# Shaping an antibody interface against cytochrome c-550

The target is cytochrome c-550 from Paenibacillus, a member of a family of heme-containing electron carriers. The site combines a short helical stretch with neighboring loops, and presents methionine, charged side chains and exposed backbone.

Target sequence: MKWTKWTAVILIAIAVAGCGSKAEPNGLEASGSTISKEEVAENTIYKSNCLSCHGAQLEGNMGPALSTIGAKKSKDEIVQIIEDGKGRMSGFKNRLKEEEIHSLAEWLADKK

Starting antibody Fv: VH: EVQLVESGGGLVQPGGSLRLSCAASGFTINYYSIHWVRQAPGKGLEWVAAIFANLGQTYYADSVKGRFTISADTSKNTAYLQMNSLRAEDTAVYYCSRFDNKPNGTVWGQGTLVTVSS VL: DIQMTQSPSSLSASVGDRVTITCRASQDTDGNFAWYQQKPGKAPKLLIYSASSLQSGVPSRFSGSRSGTDFTLTISSLQPEDFATYYCQQTDWFSVTFGQGTKVEIK

Modelled complex:
């Protein structure tokens, strides 16, 4: 009886081995989707200005993750943060053109 | 295959200067921060400096500010630590490091020994 | 600046013991938290990143956890090769802070 349960637990544990990727990996949709390196690499403004602190897949590094920032902040709020900075993040209004900041903010606002 | 290799350590007298190099391979330093971390004999790890080459930004620990300069040559994929006005308390193994918040994202060099002694 | 208070500064334990090392950060940051192992004459080796994620190739007896500003490294069953000094690390945008280290000695 214990051994039968142990054998079943081992099979369940193998299925749960995807726990880091989802306990039931049969179509659970990750909100905000996994952000590909290729998508991020195509955003040259992000790559050149943001990636070293926020990560090659928006996962965070020296600074916080941005992978779901659009669920927390509007485009206009993101524009203001990029322009003026926040906390230890310096502002970019003297470094990037207005249209570059708005394009970056639009792109980030889509990350939910 | 991602590596950092330090060089340039040695024996130097107090008040002297030394330049350390950190050669990167397997990745491009443009898109990462590169850090120097030192460890005095029998002591813990002490962060020294950082460079964000893409941003042109450098940062220093208070203990080295004004004496040390971190720089990068992205065409050589190499960071440098220029150490001036060296003191006995600067004696340490100097590591260069990349910190990245993912599997295999963090890289340390082997370290290079700097000895500041009369 | 962030201060990392690591405890204990040293400990002795037997093979097979559960070992717990703690770090307290003086404040939360937007950065990341890591644990390192260092053996004499070697560079630090990453064990845990993002407070609780196990680095590739690190044995599963190592684990990390977080409660607020309190961070814990656990070795569930100490092995002879685990004799080393352990450091916590926290990043804060442009700077990095290490704990003072914990020397683990095998009885």
């Amino acid at each position: 009886m214990k051994w039968t349960k142990w054998t079943a637990v081992i099979l369940i544990a193998i299925a749960v081995a995807g726990c880091g990727s989802k306990a039931e990996p049969n179509g659970l949709e990750a909100s905000g989707s996994t952000i590909s390196k290729e998508e991020v690499a195509e955003n040259t403004i992000y790559k050149s200005n943001c990636l070293s602190c926020h990560g090659a897949q928006l996962e965070g590094n020296m600074g916080p993750a941005l992978s779901t920032i659009g669920a927390k902040k509007s485009k206009d709020e993101i524009v203001q943060i990029i322009e003026d900075g926040k906390g230890r993040m310096s502002g970019f209004k003297n470094r990037l053109k207005e249209e570059e900041i708005h394009s970056l903010a639009e792109w980030l606002a889509d990350k939910k | 295959e991602v590596q950092l290799v330090e060089s340039g350590g040695g024996l130097v007298q107090p008040g002297g200067s030394l330049r350390l190099s950190c050669a990167a391979s397997g990745f491009t330093i443009n898109y990462y921060s590169i850090h120097w971390v030192r460890q005095a004999p029998g002591k813990g790890l002490e962060w020294v400096a950082a460079i964000f080459a893409n941003l042109g930004q450098t940062y220093y620990a208070d203990s080295v500010k004004g004496r040390f300069t971190i720089s990068a040559d992205t065409s050589k994929n190499t960071a440098y630590l220029q150490m001036n006005s060296l003191r006995a308390e600067d004696t340490a193994v100097y590591y260069c490091s990349r910190f990245d918040n993912k599997p295999n994202g963090t890289v340390w060099g082997q370290g290079t020994l700097v000895t500041v002694s009369s | 600046d962030i201060q990392m208070t690591q405890s204990p500064s040293s400990l002795s334990a037997s093979v097979g013991d559960r070992v717990t090392i703690t770090c307290r950060a003086s404040q939360d940051t937007d950065g990341n938290f890591a644990w390192y192992q260092q053996k004499p004459g070697k560079a630090p080796k990453l064990l845990i990143y993002s407070a609780s994620s196990l680095q590739s190739g690190v044995p599963s007896r190592f684990s990390g956890s977080r409660s607020g500003t309190d961070f814990t490294l656990t070795i569930s069953s100490l092995q002879p090769e685990d004799f080393a000094t352990y450091y916590c690390q926290q990043t804060d945008w442009f700077s990095v802070t290490f704990g003072q280290g914990t020397k683990v000695e095998i009885k």

Every structure and effect on binding described here is a prediction model's estimate, presumably reasonable but not measured. Antibody residues carry H: or L: for the heavy or light chain, and unprefixed residues belong to the target. Numbering is sequential along each chain. Each variant is made from the running best, initially the starting Fv, and its edits carry forward only if it ranks better.

## Contacts along the target's helix and central loop

L:N32D/L:S95E ranks far worse than the starting design. L:Asn32 originally grazes Asn61, while L:Ser95 lies at the edge of Met62 and Arg88. The variant has no reliable pose. Two new carboxylates may be costly to shield from water here, though neither can be blamed alone.

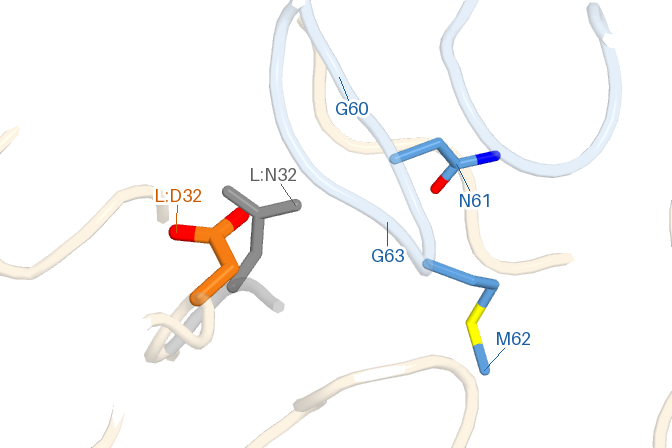
L:N32D laid onto the earlier pose, with the old side chain gray, the new one orange, and target residues Gly60 to Gly63 blue. Throughout, dashed lines are the polar contacts of just the one model drawn; the text follows the consensus of the predictions, so the two can differ.

With H:Y31I/H:L55I, computed binding goes down sharply. H:Tyr31 had rested against Lys47, and H:Leu55 against Asn49 and Phe92. Isoleucine branches close to the backbone and may fit these surfaces poorly, but the model cannot place the variant with confidence.

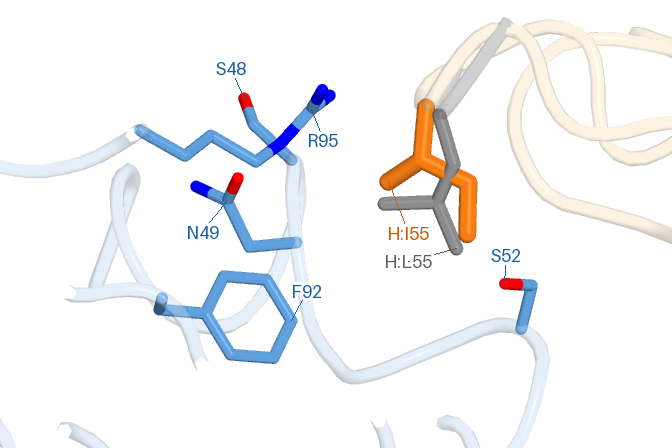
H:L55I laid onto the earlier pose, with Ser48, Asn49, Ser52, Phe92 and Arg95.

H:Y31E is much less likely to bind, by the model. Glutamate could in principle pair with Lys47, yet no dependable pose emerges. The tyrosine's broad ring probably offers the lysine packing that an opposite charge cannot replace.

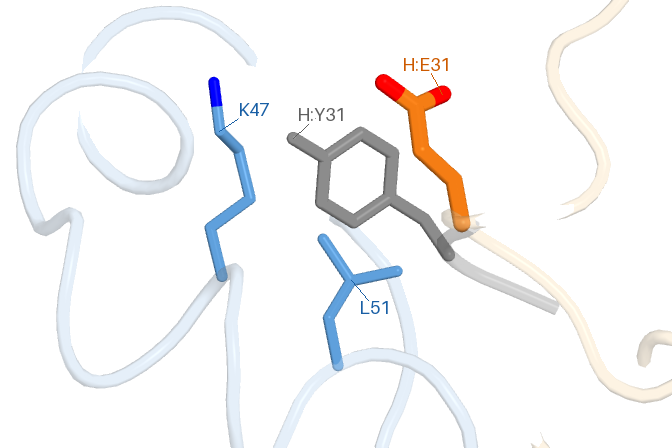
H:Y31E laid onto the earlier pose, beside Lys47 and Leu51.

H:S33V/H:F99D ranks worse. Valine adds only a faint contact with Cys53, and H:Asp99 hydrogen-bonds to Asn61, as the backbone of H:Phe99 did. The antibody shifts, gaining contacts with Met62 and Arg88 but losing those of H:Tyr31 with Lys47 and H:Asn54 with Arg95, apparently a poor exchange.

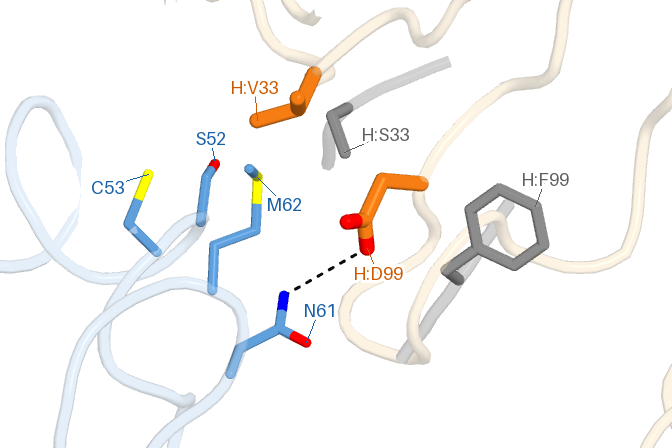
H:S33V/H:F99D with Ser52, Cys53, Asn61 and Met62.

## CDR-H3 and the charged edge

With H:P103E, the modelled interface improves. Proline has no consistent target contact, whereas glutamate lies against Lys37 and forms a salt bridge, a likely source of the gain. H:Tyr31, H:Tyr32 and H:Asn101 also pick up contacts, although L:Asp92 loosens its hold on Arg88. This variant becomes the running best.

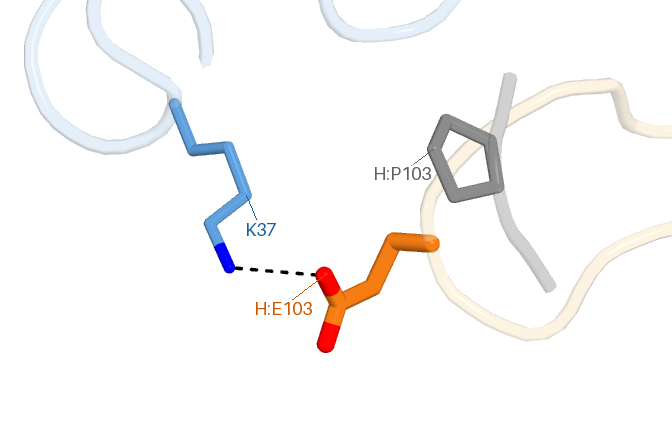
H:P103E beside Lys37, with the old binder laid onto the new pose.

Computed binding goes up with H:T28N/H:D100G, and both edits are kept. H:Asp100 had placed a negative charge near Glu59, so glycine plausibly relieves repulsion. H:Asn101 now hydrogen-bonds to the backbone of Glu59, and H:Asn104 also bonds to that residue. Neither H:Thr28 nor H:Asn28 steadily touches the target, but the edits' contributions are not separated.

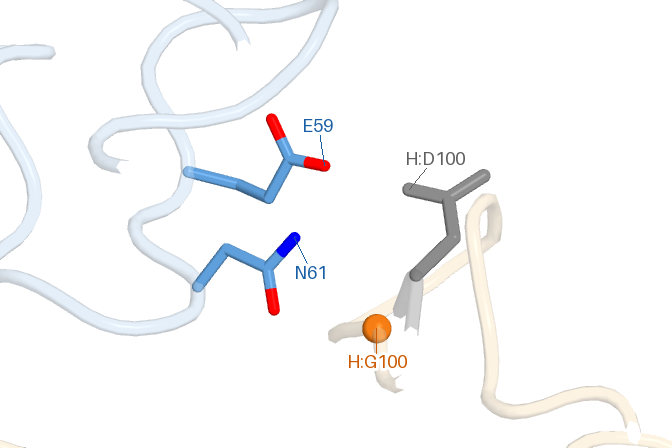
H:D100G with Glu59 and Asn61.

## Around Asn61, Met62 and Arg88

H:S33A/L:D92G is expected to be a much weaker binder. Glycine gives up the packing and salt bridge of L:Asp92 with Arg88, gaining a backbone hydrogen bond to Asn61. Alanine loses a marginal contact with Met62. The pose shifts and L:Trp93 leaves Cys53, suggesting that the salt bridge may help position CDR-L3.

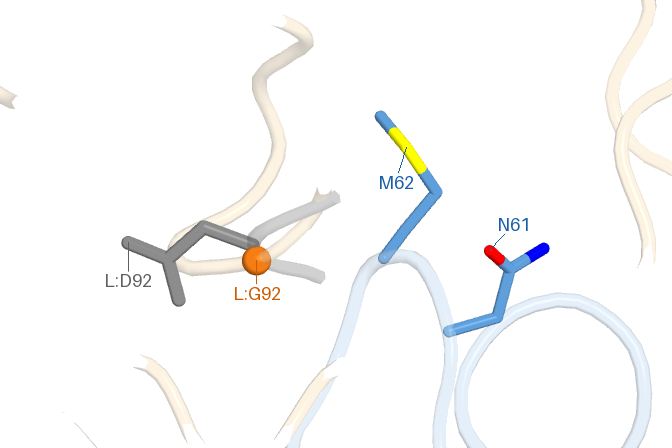
L:D92G near Asn61 and Met62, with the old binder laid onto the new pose.

The modelled interface deteriorates greatly with L:N32L/L:T91I. Leucine packs against Asn61 and isoleucine still meets Met62, but the hydrogen bond from L:Thr91 to the Asn61 backbone disappears. The antibody moves, losing heavy-chain contacts with Leu51, Gly60 and Arg95. Nonpolar side chains may be poor partners for this exposed backbone.

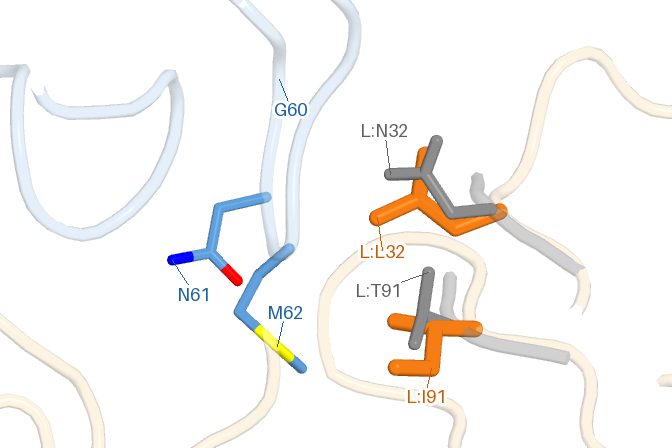
L:N32L/L:T91I near Gly60, Asn61 and Met62, with the old binder laid onto the new pose.

H:N101S/L:W93L ranks far worse. L:Trp93 spreads across Cys53, His54, Gly63, Pro64, Arg88 and Met89, and shares a backbone hydrogen bond with Met62. In the shifted pose, leucine retains only Arg88. Losing the large ring is a plausible cause, although serine also forfeits the bonds from H:Asn101 to the Glu59 and Gly60 backbone.

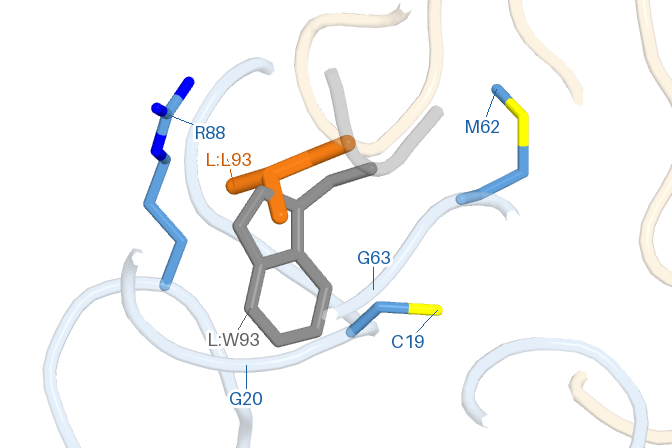
L:W93L with Met62, Gly63 and Arg88, the old binder laid onto the new pose.

By the model, H:N54H/L:F94V is less likely to bind. Histidine merely rests against Ser48, where H:Asn54 had hydrogen-bonded with Ser48, Ser52 and Arg95. Valine, like L:Phe94, only brushes Met62 and Arg88, so the lost hydrogen bonds seem the likelier explanation.

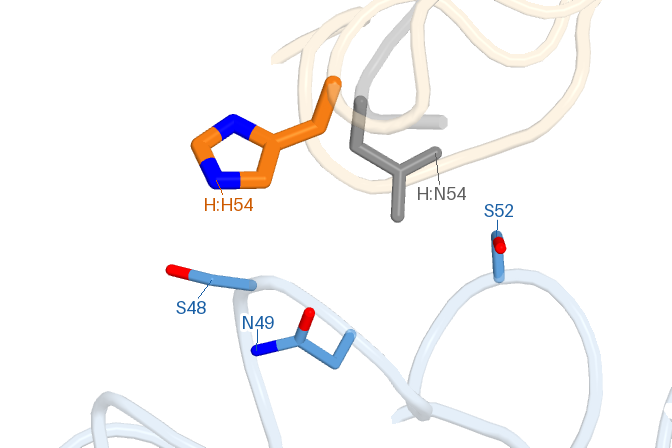
H:N54H with Ser48, Asn49 and Ser52.

With L:N32F/L:V96F, computed binding drops steeply. L:Phe32 covers Asn61, Met62 and Gly63, and L:Phe96 meets Met62 as valine did. However, H:His35 loses Met62, while H:Phe99 and H:Asn101 lose hydrogen bonds to the same loop. The added light-chain bulk may crowd out the heavy chain.

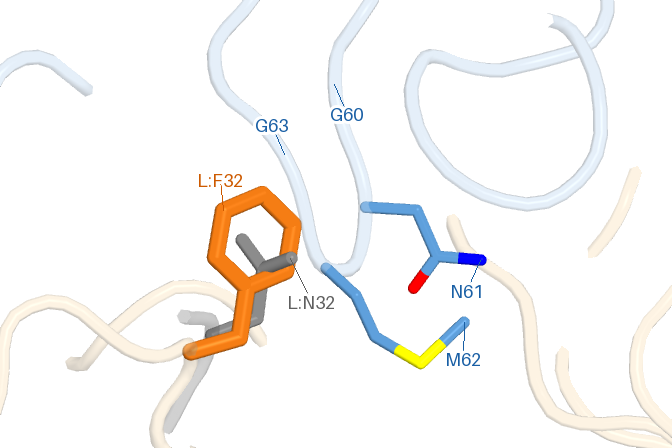
L:N32F alongside Gly60 to Gly63.

H:N104D/L:N32Q is expected to be a stronger binder and becomes the running best. H:Asp104 trades hydrogen bonds with Lys37, Gln57 and Glu59 for a salt bridge to Lys37. Where L:Asn32 only grazed Asn61, the longer glutamine packs against Gly60 and Asn61 and hydrogen-bonds to the Gly63 backbone. Charge pairing, the amide's extra reach, or both could account for the gain.

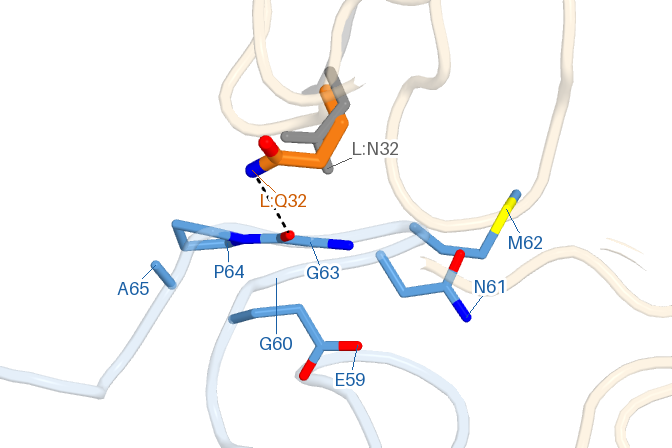
L:N32Q alongside the loop from Glu59 to Ala65.

## The heavy-chain face near Ser52

H:N54D/H:F99Y ranks worse. Aspartate bonds to Ser52 in place of the Ser48 backbone, while the antibody's backbone bonds to Arg95 and Asn61 survive a shift in pose. Aspartate lacks asparagine's side-chain hydrogen-bond donor, which may matter here, though the tyrosine could also contribute.

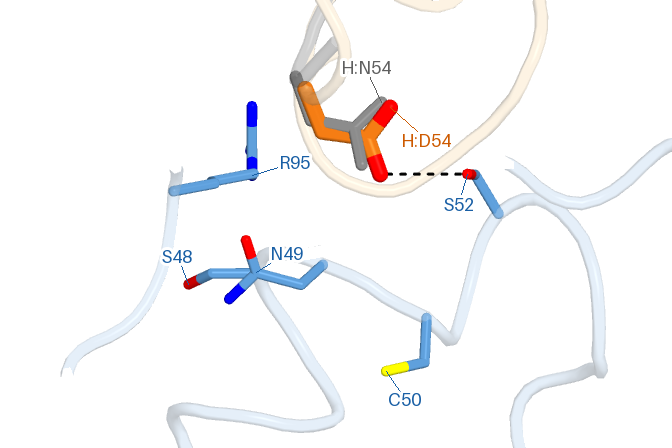
H:N54D with Ser48, Asn49, Cys50, Ser52 and Arg95.

Under H:Y32N/L:F94L, the modelled interface deteriorates severely. Asparagine loses the packing of H:Tyr32 against Leu51 and scarcely reaches Ser52. Leucine packs more closely on Met62, but its neighbors L:Thr91 and L:Asp92 lose their hydrogen bond to Asn61 and salt bridge to Arg88, respectively. Losses in either chain could be responsible.

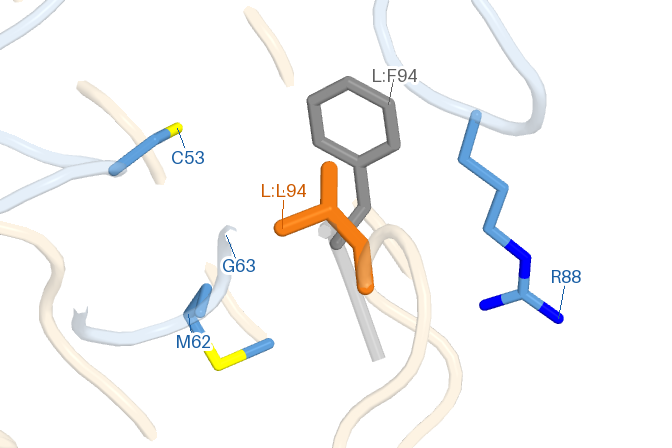
L:F94L with Cys53, Met62, Gly63 and Arg88, the old binder laid onto the new pose.

H:S33D sends computed binding far down. Serine only lightly touches Ser52 and Met62, yet aspartate leaves the model without a trustworthy pose. The position probably lies too deep in the interface to accept an unpaired charge.

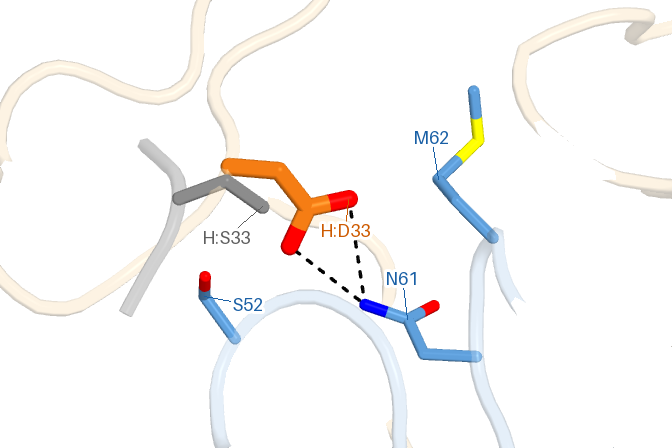
H:S33D with Ser52, Asn61 and Met62.

H:F52Y/H:F99L ranks far worse. Tyrosine keeps the contacts with Cys53 and Met62 and adds Ser52, while leucine preserves the backbone bond to Asn61. These local contacts do not explain the result, but the pose shifts and H:Glu103 loses contacts with Lys37 and Gln57.

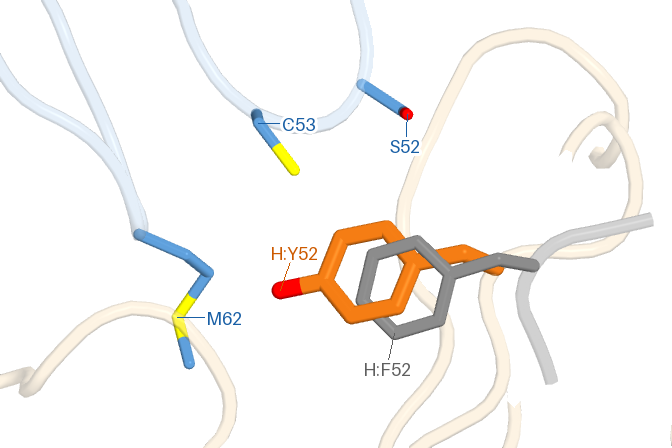
H:F52Y with Ser52, Cys53 and Met62.

## The whole interface

The best design overall carries H:T28N/H:D100G/H:P103E/H:N104D/L:N32Q. It ranks far better than the start, and its interface is predicted with confidence.

Final sequence: VH: EVQLVESGGGLVQPGGSLRLSCAASGFNINYYSIHWVRQAPGKGLEWVAAIFANLGQTYYADSVKGRFTISADTSKNTAYLQMNSLRAEDTAVYYCSRFGNKEDGTVWGQGTLVTVSS VL: DIQMTQSPSSLSASVGDRVTITCRASQDTDGQFAWYQQKPGKAPKLLIYSASSLQSGVPSRFSGSRSGTDFTLTISSLQPEDFATYYCQQTDWFSVTFGQGTKVEIK

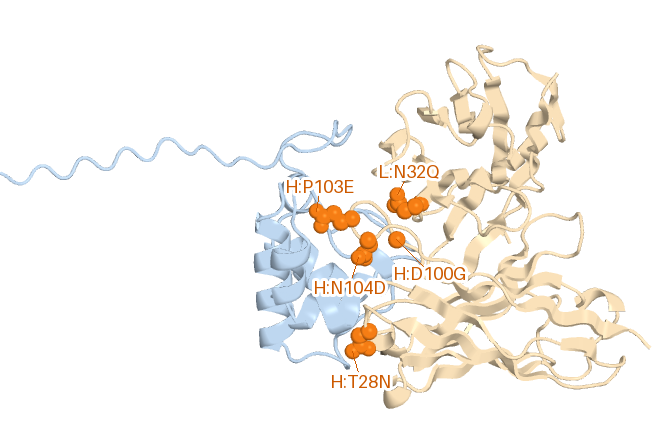
The final complex, with the target pale blue, the binder pale orange, and side chains that differ from the start as orange spheres.

The predictions favor a preserved core: the large ring of L:Trp93 spanning helix and loops, with H:His35, H:Phe52, L:Thr91 and L:Val96 surrounding Met62. Along the helix, they favor aromatic side chains at H:Tyr31 and H:Tyr32. Exposed target backbone appears best served by neutral hydrogen-bonding groups, as at H:Asn54, H:Asn101, L:Gln32 and L:Thr91.

Acidic side chains are favored at H:Glu103 and H:Asp104 near Lys37, and at L:Asp92 opposite Arg88, but apparently not at H:100 beside Glu59. The clearest things to avoid are acids at H:31 and H:33, each tested alone. Paired edits also argue against shrinking the contacting aromatics or adding hydrophobic bulk around Asn61 and Met62, where a new local contact can come at the cost of others across the modelled interface.